The chemical problem at this site was to cover a few nonpolar side chains without stranding the charged residues and backbone groups around them. The target was a HypC/HybG/HupF family hydrogenase formation chaperone from the TACK group, and the binder was a nanobody. Nothing was measured experimentally: all structures and binding effects were computational predictions.

Target sequence: MCLAVPAKVVEIVGDSAKVDFGSGVLREVNIALLEKVEKGNYVLVHAGYAIQLLDEKEAEETLRLWRELLEEAEIVGVEKDED

Starting nanobody: DVQLVESGGGLVQAGGSLRVSCAASGRTFSTITMGWFRQAPGKEREFVAAIIWVGGTTYYADSVKGRFTISRDSAKNTVYLQMNSLKPEDTAVYYCAASETYSNNKGRRISDYDYWGQGTQVTVSS

Predicted complex (target, then binder):
């Protein structure tokens, strides 16, 4: 099962958005599964799709926990070594 | 905030053509979708056409496909509706609408839009 990764919506282009996973590097994801999306929203991304819109509190907590998980799971190598 | 100003409405004979335009000002750089709706006397406001600002993809109500064309000039933050082969049933007040929010309904619903113009009257005589 692939991880659902939180990201911030930076730019919207058609049915896609450029999102920031926290590094400043933007990646394109499909947002058509979500009824409404604005720039600045946070979303969970899975398999190239935004699958859930996070409210502000959920986004802050999810991003903090996600960074802690990634820092402690460096040895596990969940898709990070492929970059 | 976004301000929408429509122009180009008027009286035209059936079979004729008319072009209406809508200029967006203020915070128009955040525009995601613009569209046209219309409201005939005694009827609810209905979707006519929409354009997705980046990329320019367009959508039309079935009743106007092949006759109306929505287009944009992104340098002027202006959307146009070219109306050809006009019929008396096209008579309505035409409203421009704009949204800063992505909607997966592609701007076909009134609830997809945050900002509305005052409307411009189009009258098609038989």
């Amino acid at each position: 099962m692939c991880l659902a990764v939180p990201a911030k919506v930076v730019e919207i282009v058609g049915d896609s958005a450029k999102v920031d996973f926290g590094s400043g590097v933007l990646r394109e994801v499909n947002i058509a599964l979500l009824e409404k999306v604005e720039k600045g929203n946070y979303v969970l991304v899975h398999a190239g799709y935004a699958i859930q819109l996070l409210d502000e509190k959920e986004a802050e907590e999810t991003l903090r926990l996600w960074r802690e998980l990634l820092e402690e799971a460096e040895i596990v190598g969940v898709e990070k070594d492929e970059d | 905030d976004v301000q929408l100003v429509e122009s180009g409405g008027g009286l035209v004979q059936a079979g004729g053509s008319l072009r209406v335009s809508c200029a967006a000002s203020g915070r128009t750089f955040s525009t995601i979708t613009m569209g046209w709706f219309r409201q005939a006397p005694g009827k609810e406001r209905e979707f006519v056409a929409a354009i997705i600002w980046v990329g320019g993809t367009t959508y039309y109500a079935d009743s106007v496909k092949g006759r109306f064309t929505i287009s944009r000039d992104s340098a002027k933050n202006t959307v146009y509706l070219q109306m050809n082969s006009l019929k008396p049933e096209d008579t309505a007040v035409y409203y421009c609408a704009a949204s800063e929010t992505y909607s997966n309904n592609k701007g076909r619903r009134i609830s997809d839009y945050d900002y509305w113009g005052q409307g411009t009257q189009v009258t098609v005589s038989s």

Numbering ran sequentially along each chain, not by an antibody scheme. The site comprised a strand (target E11 to V13) and loops (G14, D15 and much of I31 to K39). Every mutation was in the nanobody and was made on the current lead, initially the starting sequence.

The first design combined T101K and R108Q in CDR3. T101 had rested against target K36 and E38 and hydrogen-bonded to E38, while R108 had no lasting contact. The pair ranked worse, with no reliable binding pose. A lysine beside target K36 may have been repelled.

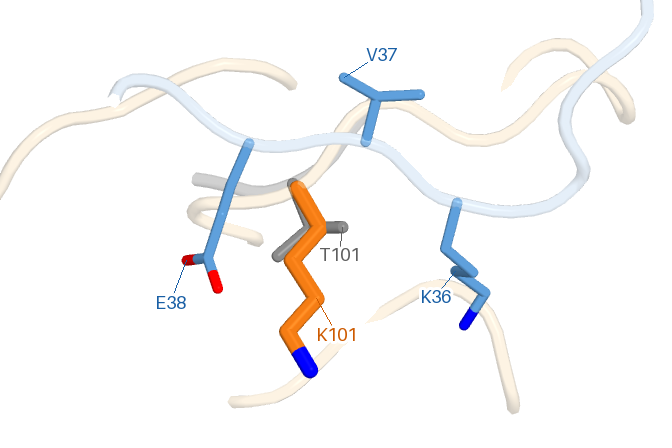
T101K near target K36, V37 and E38, with the old side chain gray, the new one orange and target residues blue. Each close-up shows one of several predicted models, with close polar atoms joined by dashes; only those that persist from model to model count as bonds in the text.

Y102A and S111A came next. Y102 had lain against target I12, D15, I31, A32 and V37, hydrogen-bonding to D15 and pairing backbones with V37; S111 had a backbone hydrogen bond to target K36. Predicted binding was far weaker, and the complex was uncertain. Removing the ring probably uncovered the nonpolar patch.

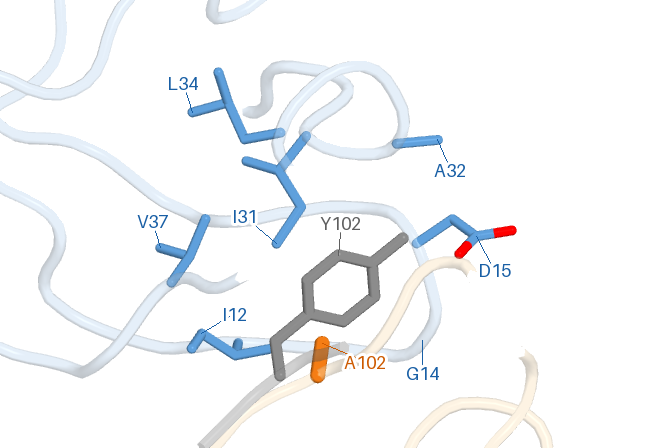
Y102A, overlaid on the earlier pose, near target I12, D15, I31 and V37.

T101E and R109Y replaced the threonine bonded to target E38 and an arginine salt-bridged to target E35. This design scored far below the current lead and had no dependable pose. Adding an acid and removing a base plausibly suited those glutamates poorly.

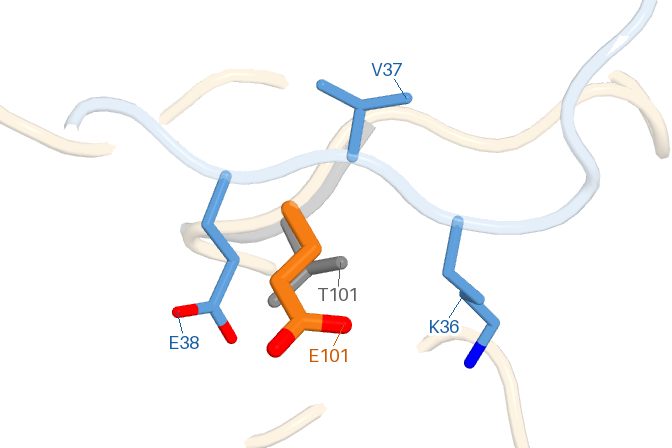
T101E, overlaid on the earlier pose, near target K36, V37 and E38.

S30N in CDR1 and G55P in CDR2 changed residues with no steady hold on the target. The design came out ahead in the prediction and became the current lead. N30 grazed target K39, P55 grazed target G14, and binder V54 gained a backbone-to-backbone hydrogen bond with G14. Proline may have stiffened CDR2 in a useful shape, though neither mutation was tested alone.

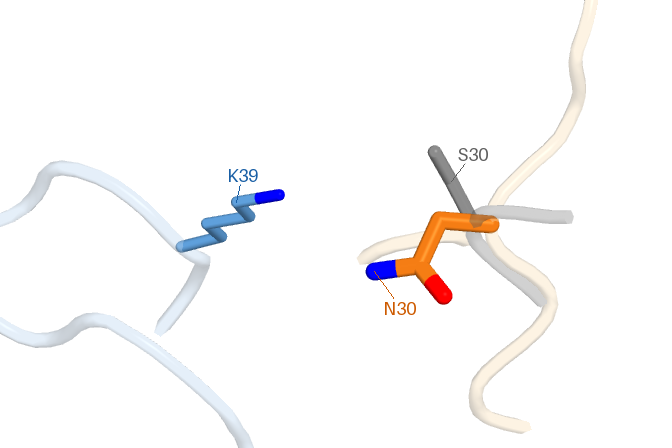
S30N near target K39.

P55D, Y102T, K106Y and R109Y together altered the proline near target G14, the tyrosine on the nonpolar patch, and the salt bridges from K106 to target D15 and R109 to target E35. The result ranked far worse, without a credible pose. Too much changed to blame any one substitution.

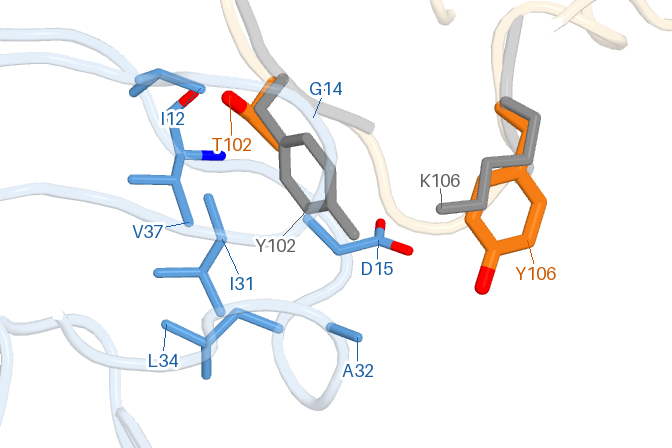
Y102T and K106Y, overlaid on the earlier pose, near target I12, D15 and V37.

V54L and Y102W enlarged the valine, which lay against target V13 and bonded to G14, and the tyrosine on the patch. The design was predicted to bind far worse. Its placement was uncertain, so the contacts offered no explanation.

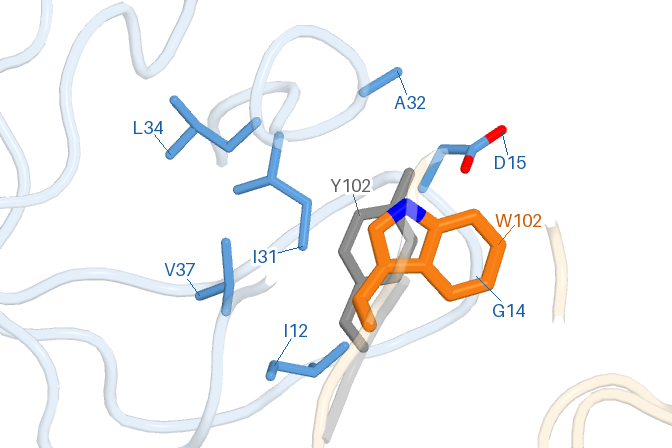
Y102W, overlaid on the earlier pose, near target I12, D15, I31 and V37.

Another design paired Y102W with T101V, changing the same tyrosine and the threonine bonded to target E38. It came out far behind in the prediction, with no settled pose. Valine lacks the hydroxyl of threonine, which may have contributed.

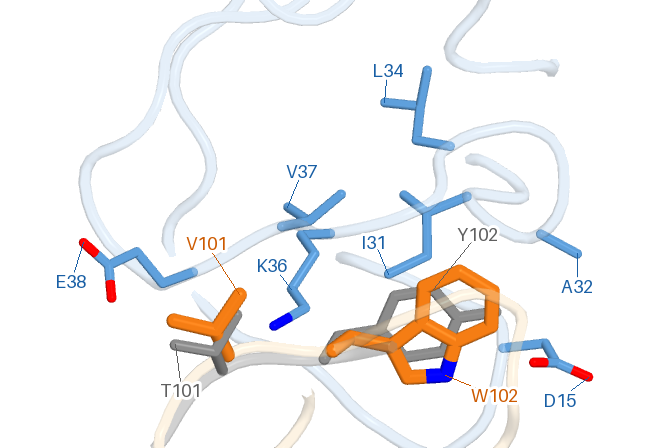
Y102W and T101V, overlaid on the earlier pose, near target D15, K36, V37 and E38.

Y102W was then combined with I52Q, in a CDR2 residue that had only brushed target G14. Predicted binding was much weaker. No trustworthy complex emerged to show why.

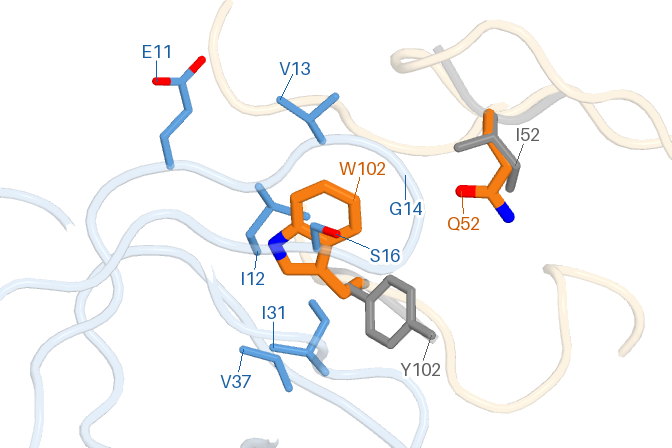
Y102W and I52Q, overlaid on the earlier pose, near target I12, V13, G14 and I31.

N30Y and V54I replaced the asparagine skimming target K39 and the valine against target V13 and G14. The pair scored far below the current lead and could not be placed reliably. Extra bulk at either position might have disturbed the fit.

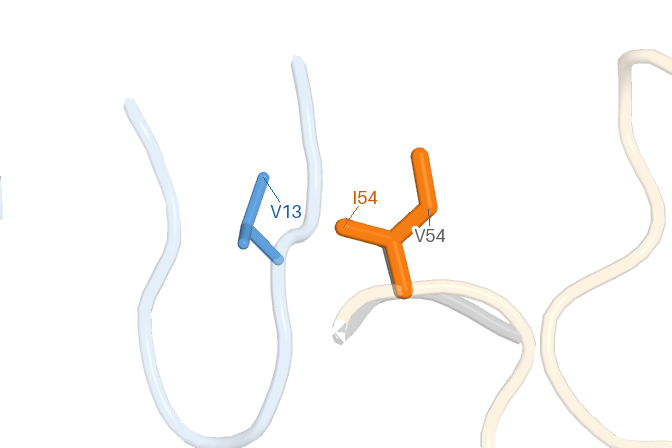
V54I, overlaid on the earlier pose, near target V13.

I52Y and Y102K changed the isoleucine beside target G14 and the tyrosine covering the patch. This design ranked far worse, and its pose was doubtful. A flexible, charged lysine was probably a poor substitute for a ring against target I12, I31 and V37.

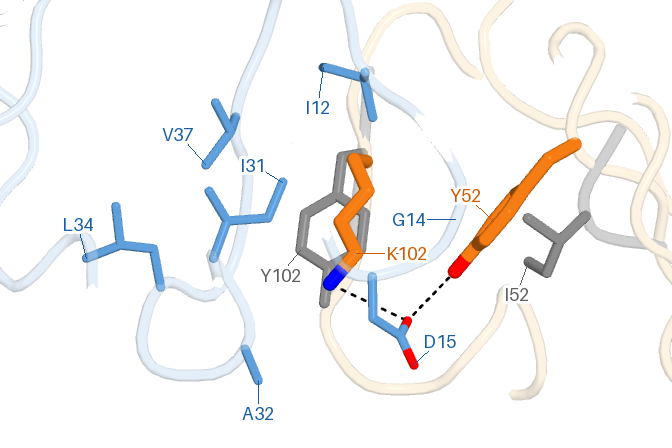
Y102K and I52Y near target I12, G14, I31 and V37.

V54L was tried with K106H, altering the valine against target V13 and the lysine salt-bridged to target D15. Predicted binding was stronger, and both mutations entered the current lead. L54 kept the V13 contact and the backbone bond to G14, H106 lay against D15 and hydrogen-bonded to it, and binder S103 gained contact with target K36. A formal salt bridge to D15 thus seemed dispensable, and leucine alone was unlikely to explain the earlier setback with V54L and Y102W.

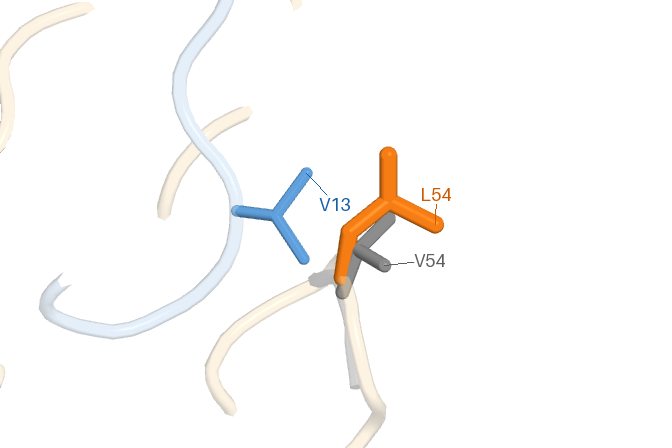
V54L near target V13.

On this background, T101V and Y102W again replaced the threonine bonded to target E38 and the tyrosine on the patch. The design was predicted to bind far worse and lacked a convincing pose. L54 and H106 evidently did not suffice to accommodate the pair.

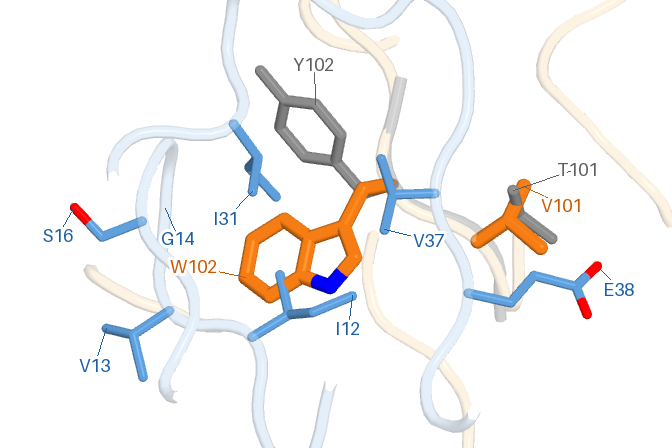
Y102W and T101V, overlaid on the earlier pose, near target I12, I31, V37 and E38.

L54I, P55G, S103D and D112G followed. L54 and P55 had both leaned on target V13, with L54 also bonded to G14; S103 had rested on target K36, which D112 only brushed. The design came out far behind in the prediction. I54 still met V13 but lost the backbone bond, G55 made no steady contact, D103 merely grazed target E35, and G112 remained marginal. A looser CDR2 and an acid near E35 were both plausible causes.

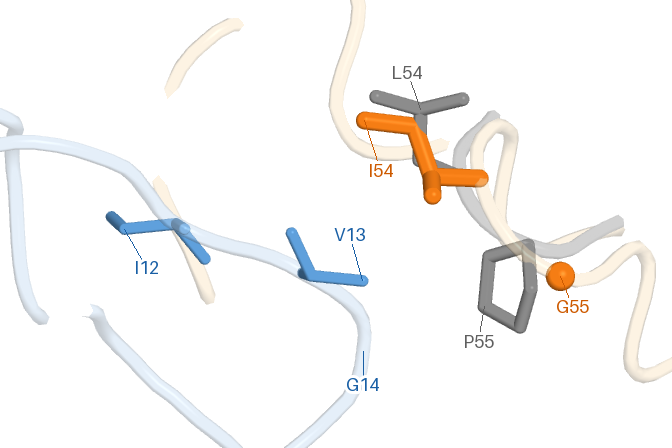
L54I and P55G near target I12, V13 and G14.

T101V and I110A changed the threonine bonded to target E38 and an isoleucine with no stable target contact. The pair scored below the current lead. V101 still touched target K36 and E38 but lost the hydrogen bond, and A110 remained out of contact. Binder S103 and S111 let go of K36, while binder R109 and D112 formed salt bridges with target E35 and K36, respectively. Those bridges apparently did not compensate, consistent with a useful hydroxyl at 101.

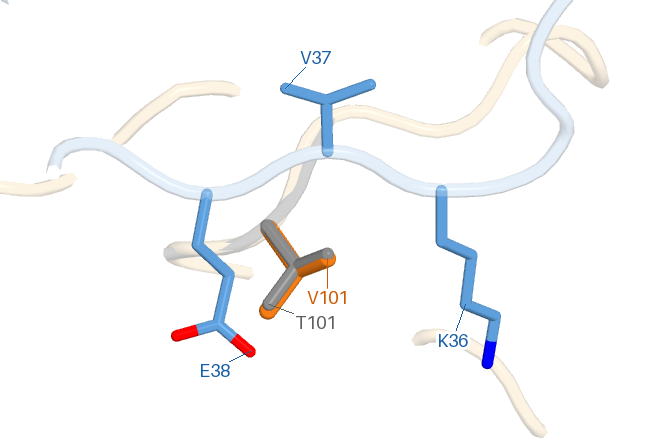
T101V near target K36, V37 and E38.

The next design carried F29D, I52Q, Y102W and S103H. F29 had no regular contact, I52 brushed target G14, Y102 covered the patch, and S103 rested on target K36. It ranked better and became the current lead.

W102 kept the tyrosine's contacts, reached target K36 and added a hydrogen bond to the backbone of target G14. Q52 also bonded to that backbone, H103 stayed on K36, D29 grazed target K39, and binder L54 reached target E11. Binder T101 lost its packing against target E38 but kept the hydrogen bond, and binder N104 lost its hold on target A32. The new bonds to G14 may have outweighed these losses. Since I52Q with Y102W had fared badly before, the pair probably depended on D29, H103, L54 or H106.

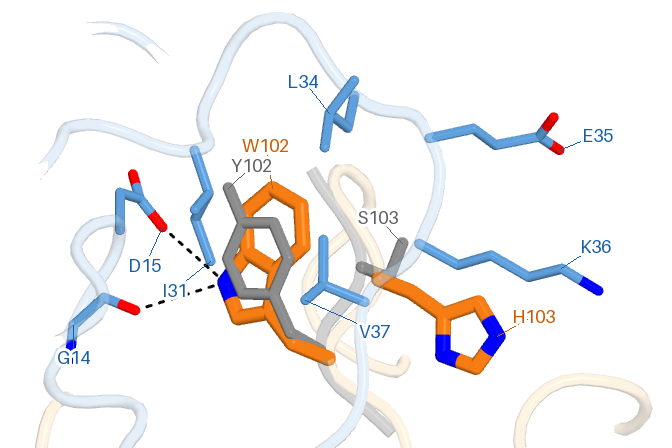
Y102W and S103H near target G14, D15, I31, K36 and V37.

D29M and E100G removed acids that lightly touched target K39 and E38, respectively. Predicted binding was far weaker, with no reliable pose. Such slight contacts hardly explained the drop; glycine may have loosened CDR3.

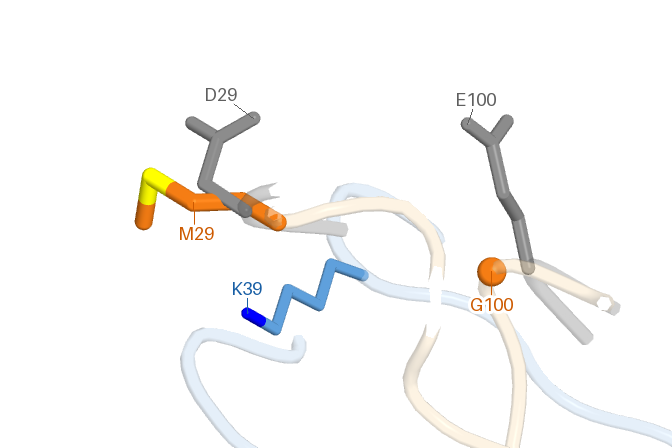
D29M and E100G, overlaid on the earlier pose, near target K39.

Q52I, L54Y, W102V and N104H altered both CDR2 residues bonded to target G14, the ring on the patch, and the asparagine pairing backbones with target E35. The design ranked far worse and could not be positioned with confidence. Losing the ring was a likely contributor.

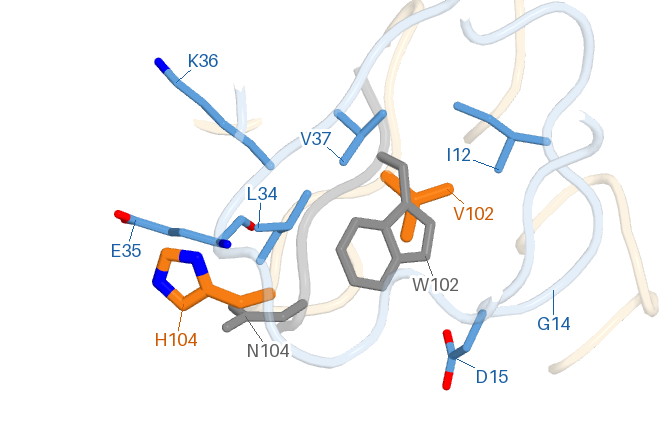
W102V and N104H, overlaid on the earlier pose, near target G14, D15, E35 and V37.

L54Y, N104L, H106W and R109K changed the leucine on target E11 and V13, the asparagine on target E35, the histidine bonded to target D15, and an arginine by then lacking steady contact. The result scored far below the current lead, with an uncertain pose. The larger rings may have crowded the site.

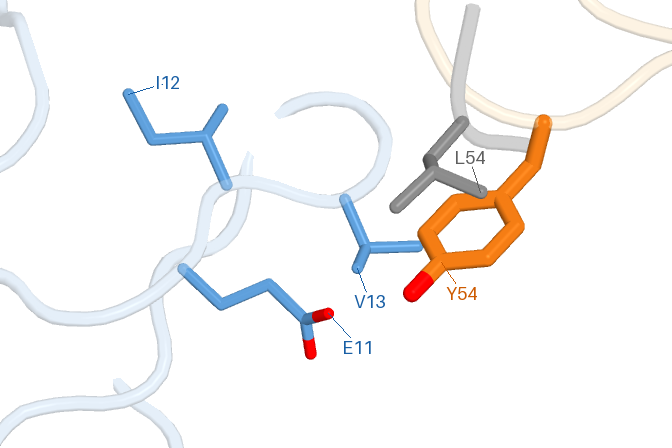
L54Y, overlaid on the earlier pose, near target E11, I12 and V13.

The best design overall carried F29D, S30N, I52Q, V54L, G55P, Y102W, S103H and K106H. It was predicted to bind far better than the start, with a confidently modelled interface.

Its sequence: DVQLVESGGGLVQAGGSLRVSCAASGRTDNTITMGWFRQAPGKEREFVAAIQWLPGTTYYADSVKGRFTISRDSAKNTVYLQMNSLKPEDTAVYYCAASETWHNNHGRRISDYDYWGQGTQVTVSS

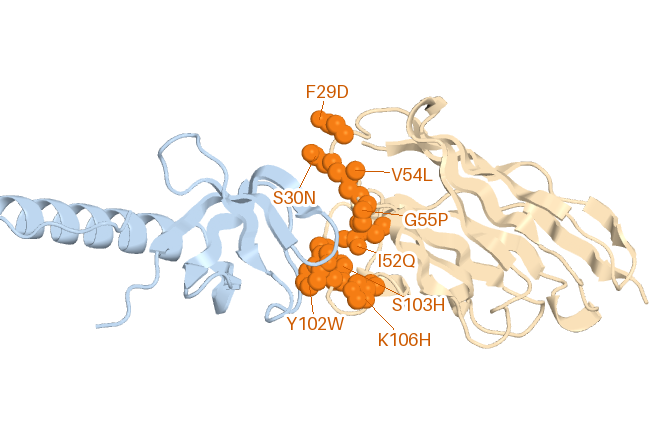
The whole final complex, with the target pale blue, the binder pale orange and side chains that differ from the start as orange spheres.

The predictions favored a large aromatic residue at binder position 102 that covered target I12, I31, A32 and V37 and hydrogen-bonded to D15. Tyrosine served, while tryptophan came out ahead in only one combination. Around it, they favored polar side chains: threonine at 101 for target E38, histidine at 103 against K36, asparagine at 104 along E35, and histidine at 106 for D15. Along the strand, the preferred arrangement had binder I32 on target I12, L54 and P55 on V13, and Q52 and the L54 backbone bonding to G14.

Designs ranked worse whenever they had a nonaromatic residue at 102, a replacement for T101 or N104, or isoleucine or tyrosine at 54. Because mutations always came in groups, these warnings applied to combinations more firmly than to any single residue.